The target is an arthropod nonmuscle myosin essential light chain-like protein.

Target sequence: MEFQEAFSLFDNRGDGKINVSQLGDVLRALGQNPTEAEVKKCCNQLRPEDRIGFDVFLPILQTVSKNRCTDTAEDFVEGLRHFDKDGSGFISSAELRHLLTTLGEKLTDDEVEQLLANQEDSQGNVNYEDFVRMVMNG

Starting minibinder sequence: PSFIEEKLRDRLEINRDFAERMERIDRAAADPSSGLSPEELFEMRLEAQVQHLGRLWRFRLRVREAERRRERRRRRRRR

In silico complex, binder last:
């Protein structure tokens, strides 16, 4: 479903706007599952009786979709902890490079070099929580 | 569609595909007849997570290149 079509379904006045109180419902119609706290945070500068246009709605949808990636990041960090036998919070850049080139998309060496730029410390190690957060939340 | 809308559509598709894949793995894990070991489940989840990360990174590279192209066009129009 196109974003503007979904938005239009909630525009009961036909003026190109929706009530702030409808924000959660529109987001859910577009496949998001925000909590009421997340919705309130996205519109904390607005009152429930205010009306917003599509140009204001679209950035809110972007923000909520990025919050979904944050939950996914925590799960991935737990998976990577499997490789952190000492519990140090770090894995070697060689191990991470191996995972990225052999699993999933199987990124090219160039793609991995760009991804790991400025992520590796002087010992050849990567803080995997920071790494995952950087990619998933960016 | 605007540049913002195209980026958002691509991001939502990546997120949706990952959620569907993880849901399928979760259903298989909950199904006693599946016969999946804890090790197999870990590997399936790790594969899906690395796939998702890779898709996000490729998406980010595409967005950065598109932004560079738009900036170069603005500079040419000012000349």
């Amino acid at each position: 479903m196109e974003f503007q079509e979904a938005f239009s379904l909630f525009d009961n006045r036909g003026d190109g706007k929706i009530n702030v109180s409808q924000l959660g419902d529109v987001l859910r119609a577009l496949g998001q599952n925000p909590t009421e706290a997340e919705v309130k945070k996205c519109c904390n500068q607005l009152r429930p009786e205010d009306r917003i246009g599509f140009d204001v709605f679209l950035p809110i949808l972007q923000t909520v979709s990025k919050n979904r990636c944050t939950d996914t990041a925590e799960d991935f960090v737990e998976g990577l902890r499997h490789f952190d036998k000492d519990g140090s919070g770090f894995i070697s850049s060689a191990e991470l490079r191996h995972l990225l080139t052999t699993l999933g998309e199987k990124l090219t060496d160039d793609e991995v070099e760009q991804l790991l730029a400025n992520q590796e410390d002087s010992q050849g190690n990567v803080n995997y929580e920071d790494f995952v957060r950087m990619v998933m939340n960016g | 569609p605007s540049f913002i809308e195209e980026k958002l559509r691509d991001r939502l598709e990546i997120n949706r595909d990952f959620a569907e894949r993880m849901e399928r793995i979760d259903r298989a894990a909950a199904d006693p007849s599946s016969g999946l070991s804890p090790e197999e489940l870990f590997e399936m989840r790790l594969e899906a997570q690395v796939q998702h990360l890779g898709r996000l990174w490729r998406f980010r590279l595409r967005v950065r290149e598109a932004e560079r192209r738009r900036e170069r066009r603005r500079r040419r129009r000012r000349r």

However plausible, all structures and binding effects here are computed, not measured.

Round 1. Binder Leu8, on helix 1, touches target Phe3, Leu58, Leu61 and Gln62. On helix 2, binder Arg58 salt-bridges target Glu105 and Glu111, and binder Leu61 meets that same Glu111. What does L8G/R58M/L61G do?

Result: The variant is predicted to bind far more weakly, and cannot be placed reliably. Lost charge pairing and two helix-loosening glycines may both contribute.

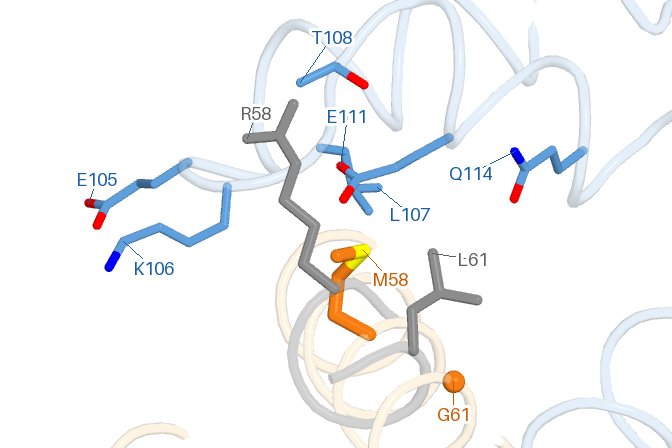
R58M/L61G near target Glu105 and Glu111, with old side chains gray, new ones orange and target residues blue. Here and below, any dashes link polar atoms that lie close in one sampled model; the text counts only contacts that most of the models share.

Round 2. On binder helix 2, Glu47 touches target Leu103, Gln49 touches target Phe76, and Arg60 hydrogen-bonds to the target backbone at Met134 and Val135. How does E47Y/Q49W/R60I fare?

Result: Predicted binding is about unchanged. Binder Trp49 spreads over target Asp75, Phe76 and Gly79, perhaps offsetting the backbone bonds lost at positions 47 and 60.

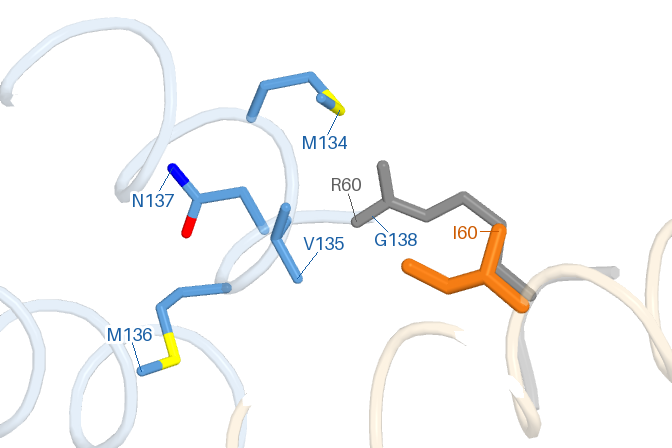
R60I near target Met134, Val135 and Gly138.

Round 3. Binder Glu5 (helix 1) touches target Phe54, Gly54 (helix 2) grazes target Glu105 and Leu107, and Arg60 bonds to target backbone. What follows from E5L/G54D/R60K?

Result: This is computed to be highly unfavorable. Binder Lys60 keeps the backbone bonds and Asp54 adds one, but placing an acid against target Glu105 may cause repulsion.

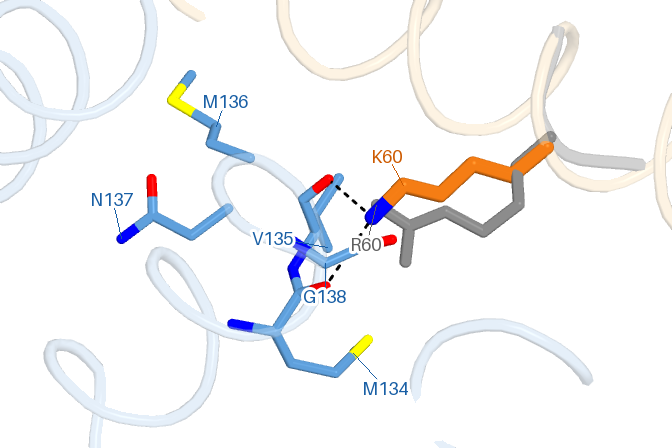
R60K near target Met134 and Val135.

Round 4. Along binder helix 2, Val50 touches target Phe76, Leu100 and Leu103; Leu53 meets target Phe76, Phe131 and Val135; and Arg55 meets target Glu105. What about V50T/L53K/R55K?

Result: The calculation strongly disfavors it and finds no dependable pose. Burying lysine's charge among hydrophobic residues is a likely cause.

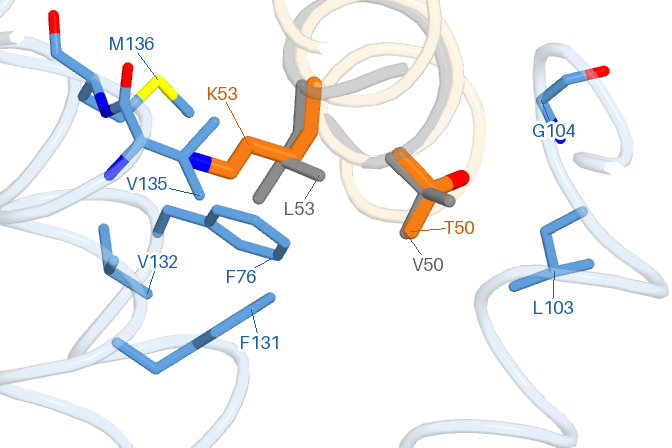
L53K/V50T overlaid on the earlier design's pose, near target Phe76 and Phe131.

Round 5. Binder Leu12 (helix 1) rests on target Phe3, Glu47 bonds to target Gly104's backbone, and Gly54 skims target Leu107. How does L12V/E47Q/G54A compare?

Result: It is expected to be a weaker binder. Binder Ala54 gains packing, but Val12 loses steady contact, and both position 47 and Gln51 lose hydrogen bonds, which may outweigh that gain.

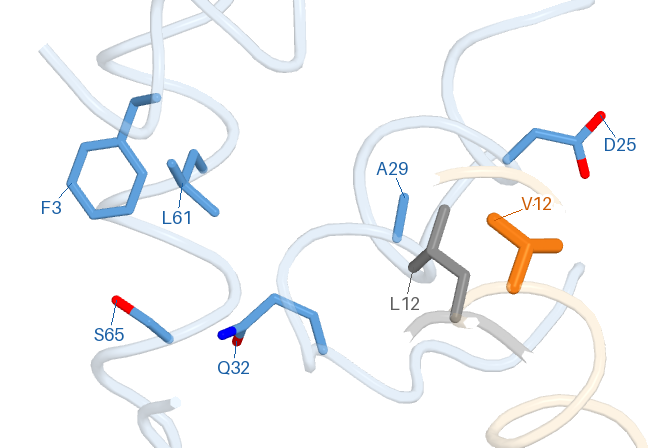
L12V near target Phe3 and Ala29.

Round 6. On binder helix 1, Glu5, Arg11 and Phe18 contact target Phe54, Met136 and Thr72, respectively. Does E5R/R11Q/F18W matter?

Result: The prediction hardly moves. Binder Arg5 shifts to target Leu9, Gln11 shifts to target Ala29 and Gly31, and Trp18 keeps target Thr72, apparently an even trade.

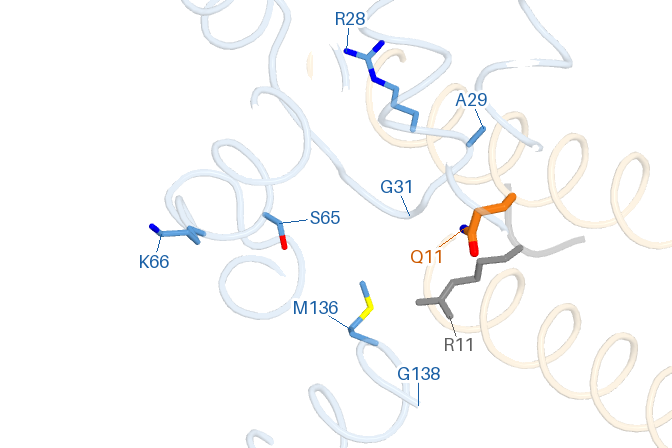
R11Q near target Ala29, Gly31 and Met136.

Round 7. Binder Asn15 (helix 1) brushes target Ser65 and Cys69, Phe42 (helix 2) lies on target Gly79 and His82, and Gln49 meets target Phe76. What does N15M/F42S/Q49F do?

Result: The design is predicted to bind worse. Binder Met15 and Phe49 add contacts, but Ser42 scarcely reaches target His82, suggesting that the lost ring matters.

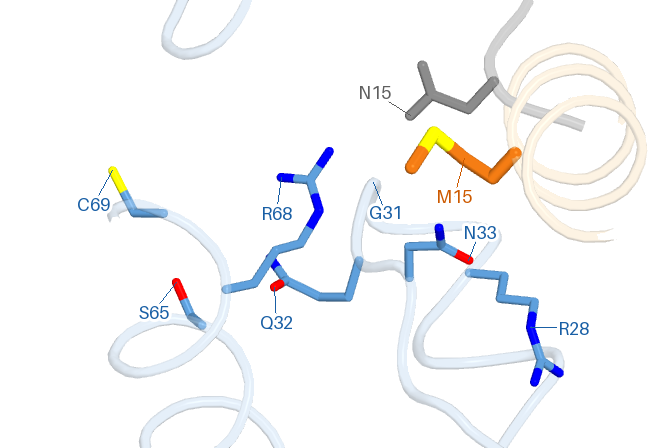
N15M near target Arg28, Gly31 and Asn33.

Round 8. Binder Leu12 touches target Phe3, Ala19 (helix 1) has no steady partner, and Leu46 (helix 2) meets target Phe83 and Leu103. How does L12A/A19V/L46F fare?

Result: Predicted to bind more tightly, it replaces the starting design as the running best. Binder Phe46 seems to fill a pocket, adding target Phe76, Gly79, Leu80 and Leu99. Helix 1 may help too, with Ala12 on target Arg28 and Ala29, and Val19 on target Asn33 and Thr35.

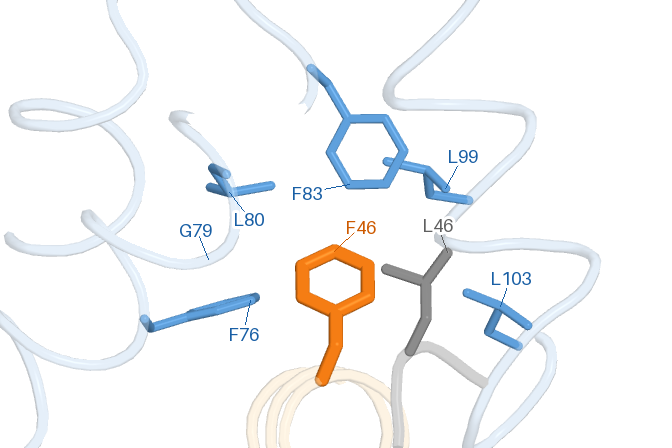
L46F among target Phe76, Phe83 and Leu99.

Round 9. Binder Arg55 touches target Glu105, Arg58 pairs with target Glu105 and Glu111, and Arg60 bonds to target Met134's backbone. What about R55H/R58K/R60L?

Result: These substitutions are computed to be unfavorable. Binder Lys58 bridges only target Glu105, perhaps lacking arginine's broad charged tip, and Leu60 loses the backbone bond.

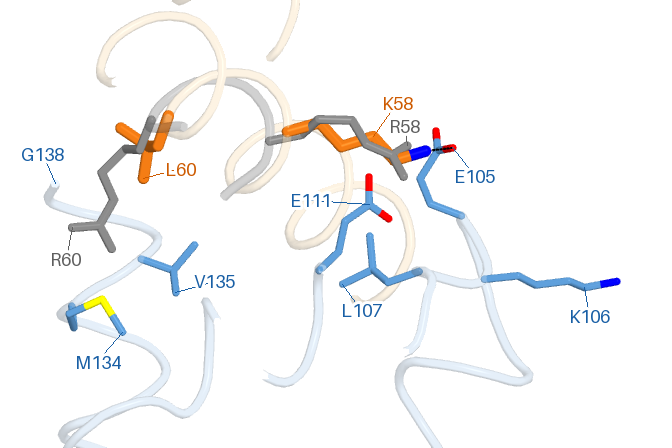
R58K/R60L near target Glu105, Glu111 and Met134.

Round 10. Binder Phe42 covers target Gly79 and His82, Gln49 meets target Phe76, and Arg58 bridges both target glutamates. What follows from F42S/Q49M/R58K?

Result: A weaker binder is expected. Binder Met49 adds target Asp75, but Ser42 disengages and Lys58 loses the bridge to target Glu111, repeating suspected costs from rounds 7 and 9.

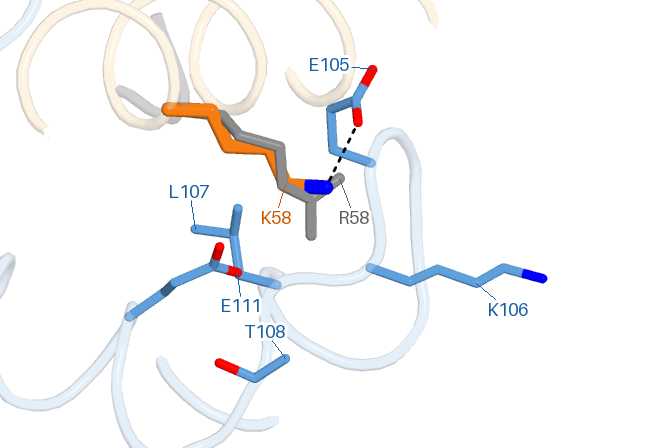
R58K near target Glu105 and Glu111.

Round 11. Binder Gln49 and Leu53 share target Phe76, Leu53 also touches target Phe131 and Val135, and Arg60 bonds to target Met134. How does Q49H/L53F/R60Q compare?

Result: The calculation favors it, making it the running best. Binder Phe53 also reaches target Leu100, Leu115, Val132 and Met136, probably filling the hydrophobic cleft more completely. Binder His49 adds target Asp75 and Gln60 bonds to target Val135's backbone, so credit may be shared.

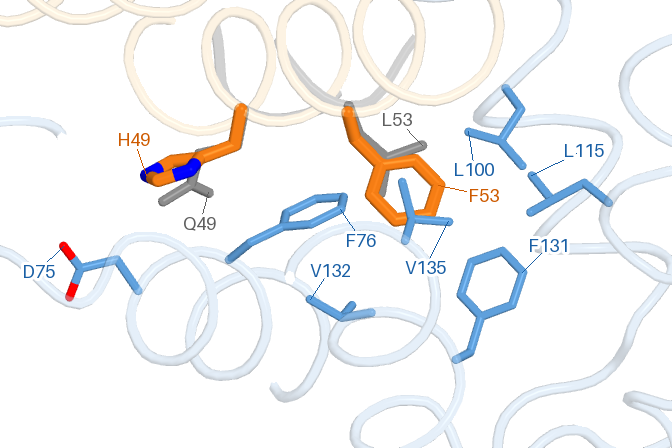
L53F/Q49H near target Asp75, Phe76 and Phe131.

Round 12. Binder Glu5 now touches target Leu9, Arg11 salt-bridges target Glu2 and bonds to target Ala29, and Gln60 bonds to target Val135. Does E5W/R11N/Q60T matter?

Result: Computed binding is much the same, so the running best stays. Binder Trp5 covers target Leu9 and Phe10, possibly compensating for the lost salt bridge and Thr60's lack of contact.

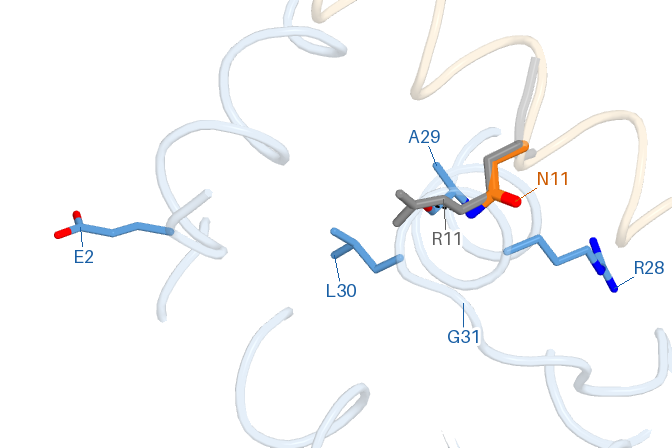
R11N near target Glu2 and Ala29.

Round 13. Binder Asn15 bonds to target Arg28's backbone, Phe42 rests on target His82, and Phe46 occupies the pocket by target Phe83. What does N15R/F42M/F46V do?

Result: It is predicted to bind far worse. Binder Arg15 loses the hydrogen bond, Met42 makes only glancing contact, and Val46 has no steady partner. Emptying the pocket is plausibly the largest cost.

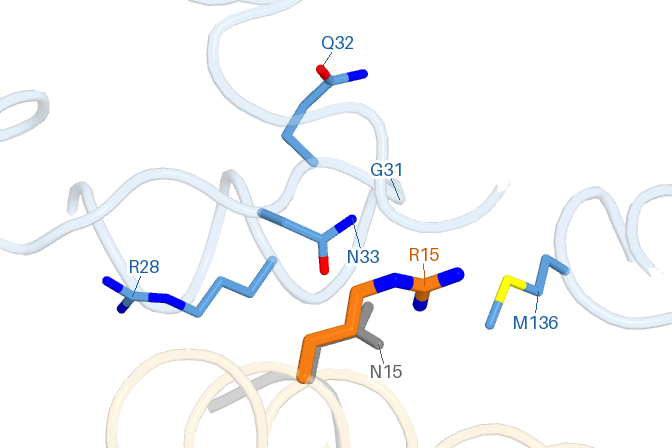
N15R near target Arg28 and Gly31.

Round 14. Binder Arg11 pairs with target Glu2, Phe18 touches target Thr72, and Val50 meets target Phe76 and Leu103. What about R11D/F18Q/V50L?

Result: The combination is disfavored by the calculation. Binder Leu50 adds target Leu99, but Asp11 and Gln18 lose their partners, suggesting a looser helix 1.

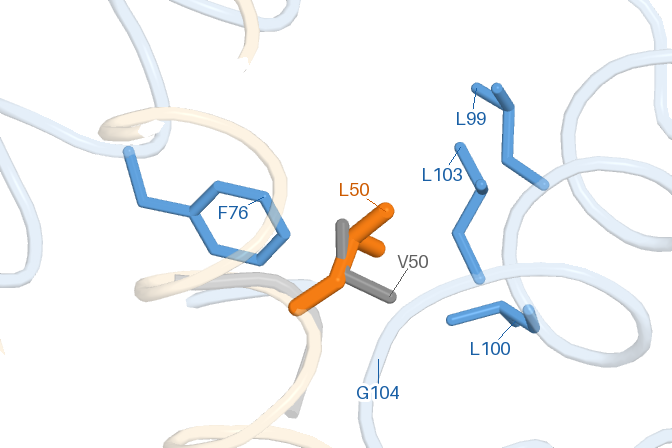
V50L near target Phe76, Leu99 and Leu103.

Round 15. Binder Trp57 (helix 2) lies against target Glu111, Gln114, Leu115 and Val135 and, like binder Asn15 and Gln60, hydrogen-bonds to target backbone. How does N15Y/W57V/Q60V fare?

Result: This is expected to be a much weaker binder. The new side chains still make contact, but those bonds vanish, and valine is probably too small to replace tryptophan's ring.

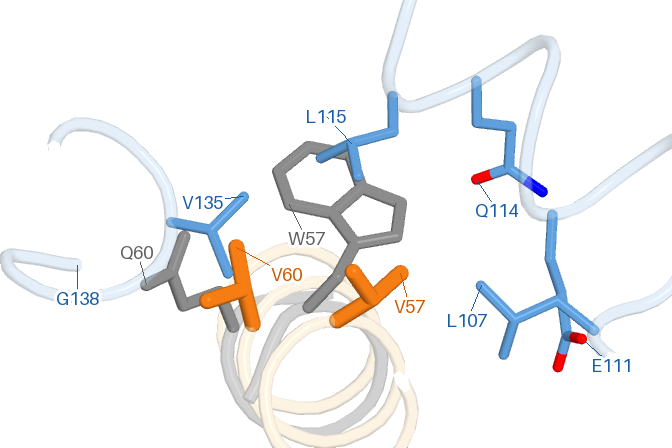
W57V/Q60V near target Glu111, Leu115 and Val135.

Round 16. Binder Ile4 (helix 1) touches target Glu5, Glu47 now just grazes target Gly104, and Gly54 skims target Glu105 and Leu107. What follows from I4L/E47D/G54T?

Result: It is predicted to bind better and becomes the running best. Binder Leu4 adds target Leu9, Asp47 bonds to target Gly104's backbone, and Thr54 settles against target Glu105 and Leu107. Any could contribute, though similar packing by binder Ala54 did not rescue round 5.

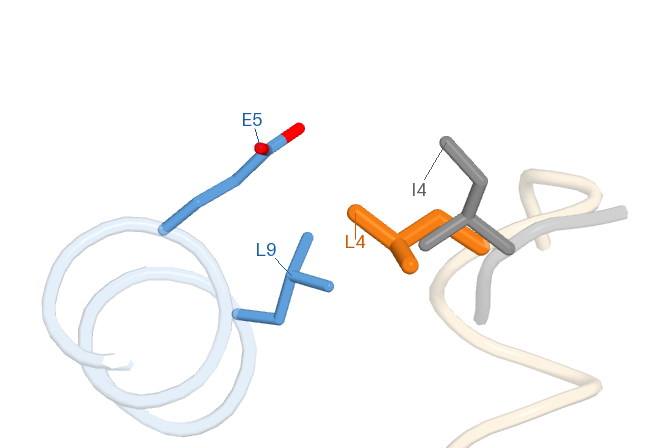
I4L near target Glu5 and Leu9.

The overall best design carries I4L/L12A/A19V/L46F/E47D/Q49H/L53F/G54T/R60Q and is predicted to bind far better than the start, with a confidently modelled interface.

Final sequence: PSFLEEKLRDRAEINRDFVERMERIDRAAADPSSGLSPEELFEMRFDAHVQHFTRLWRFQLRVREAERRRERRRRRRRR

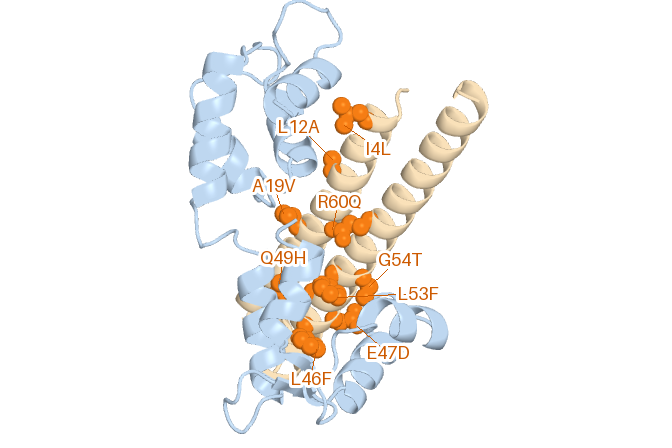
The final complex, with target pale blue, binder pale orange and substituted side chains as orange spheres.

The predictions favor a binder whose helix 2 fills the target's hydrophobic surface with aromatics: Phe46 and Phe53 flanking Val50, with Phe42 and Trp57 farther out. Around that core they favor binder Arg58 between target Glu105 and Glu111, and polar groups that reach target backbone, such as binder Asp47. Helix 1 adds compact nonpolar contacts through Leu4, Ala12 and Val19, plus a backbone bond from Asn15. Binder positions 5, 49 and 60 appear more tolerant.

The calculation disfavors designs with small residues at binder positions 42, 46 or 57, lysine at 53 or 58, aspartate at 11 or 54, or glycine at 8 and 61. Because the substitutions always come in groups, each single-position preference remains an inference.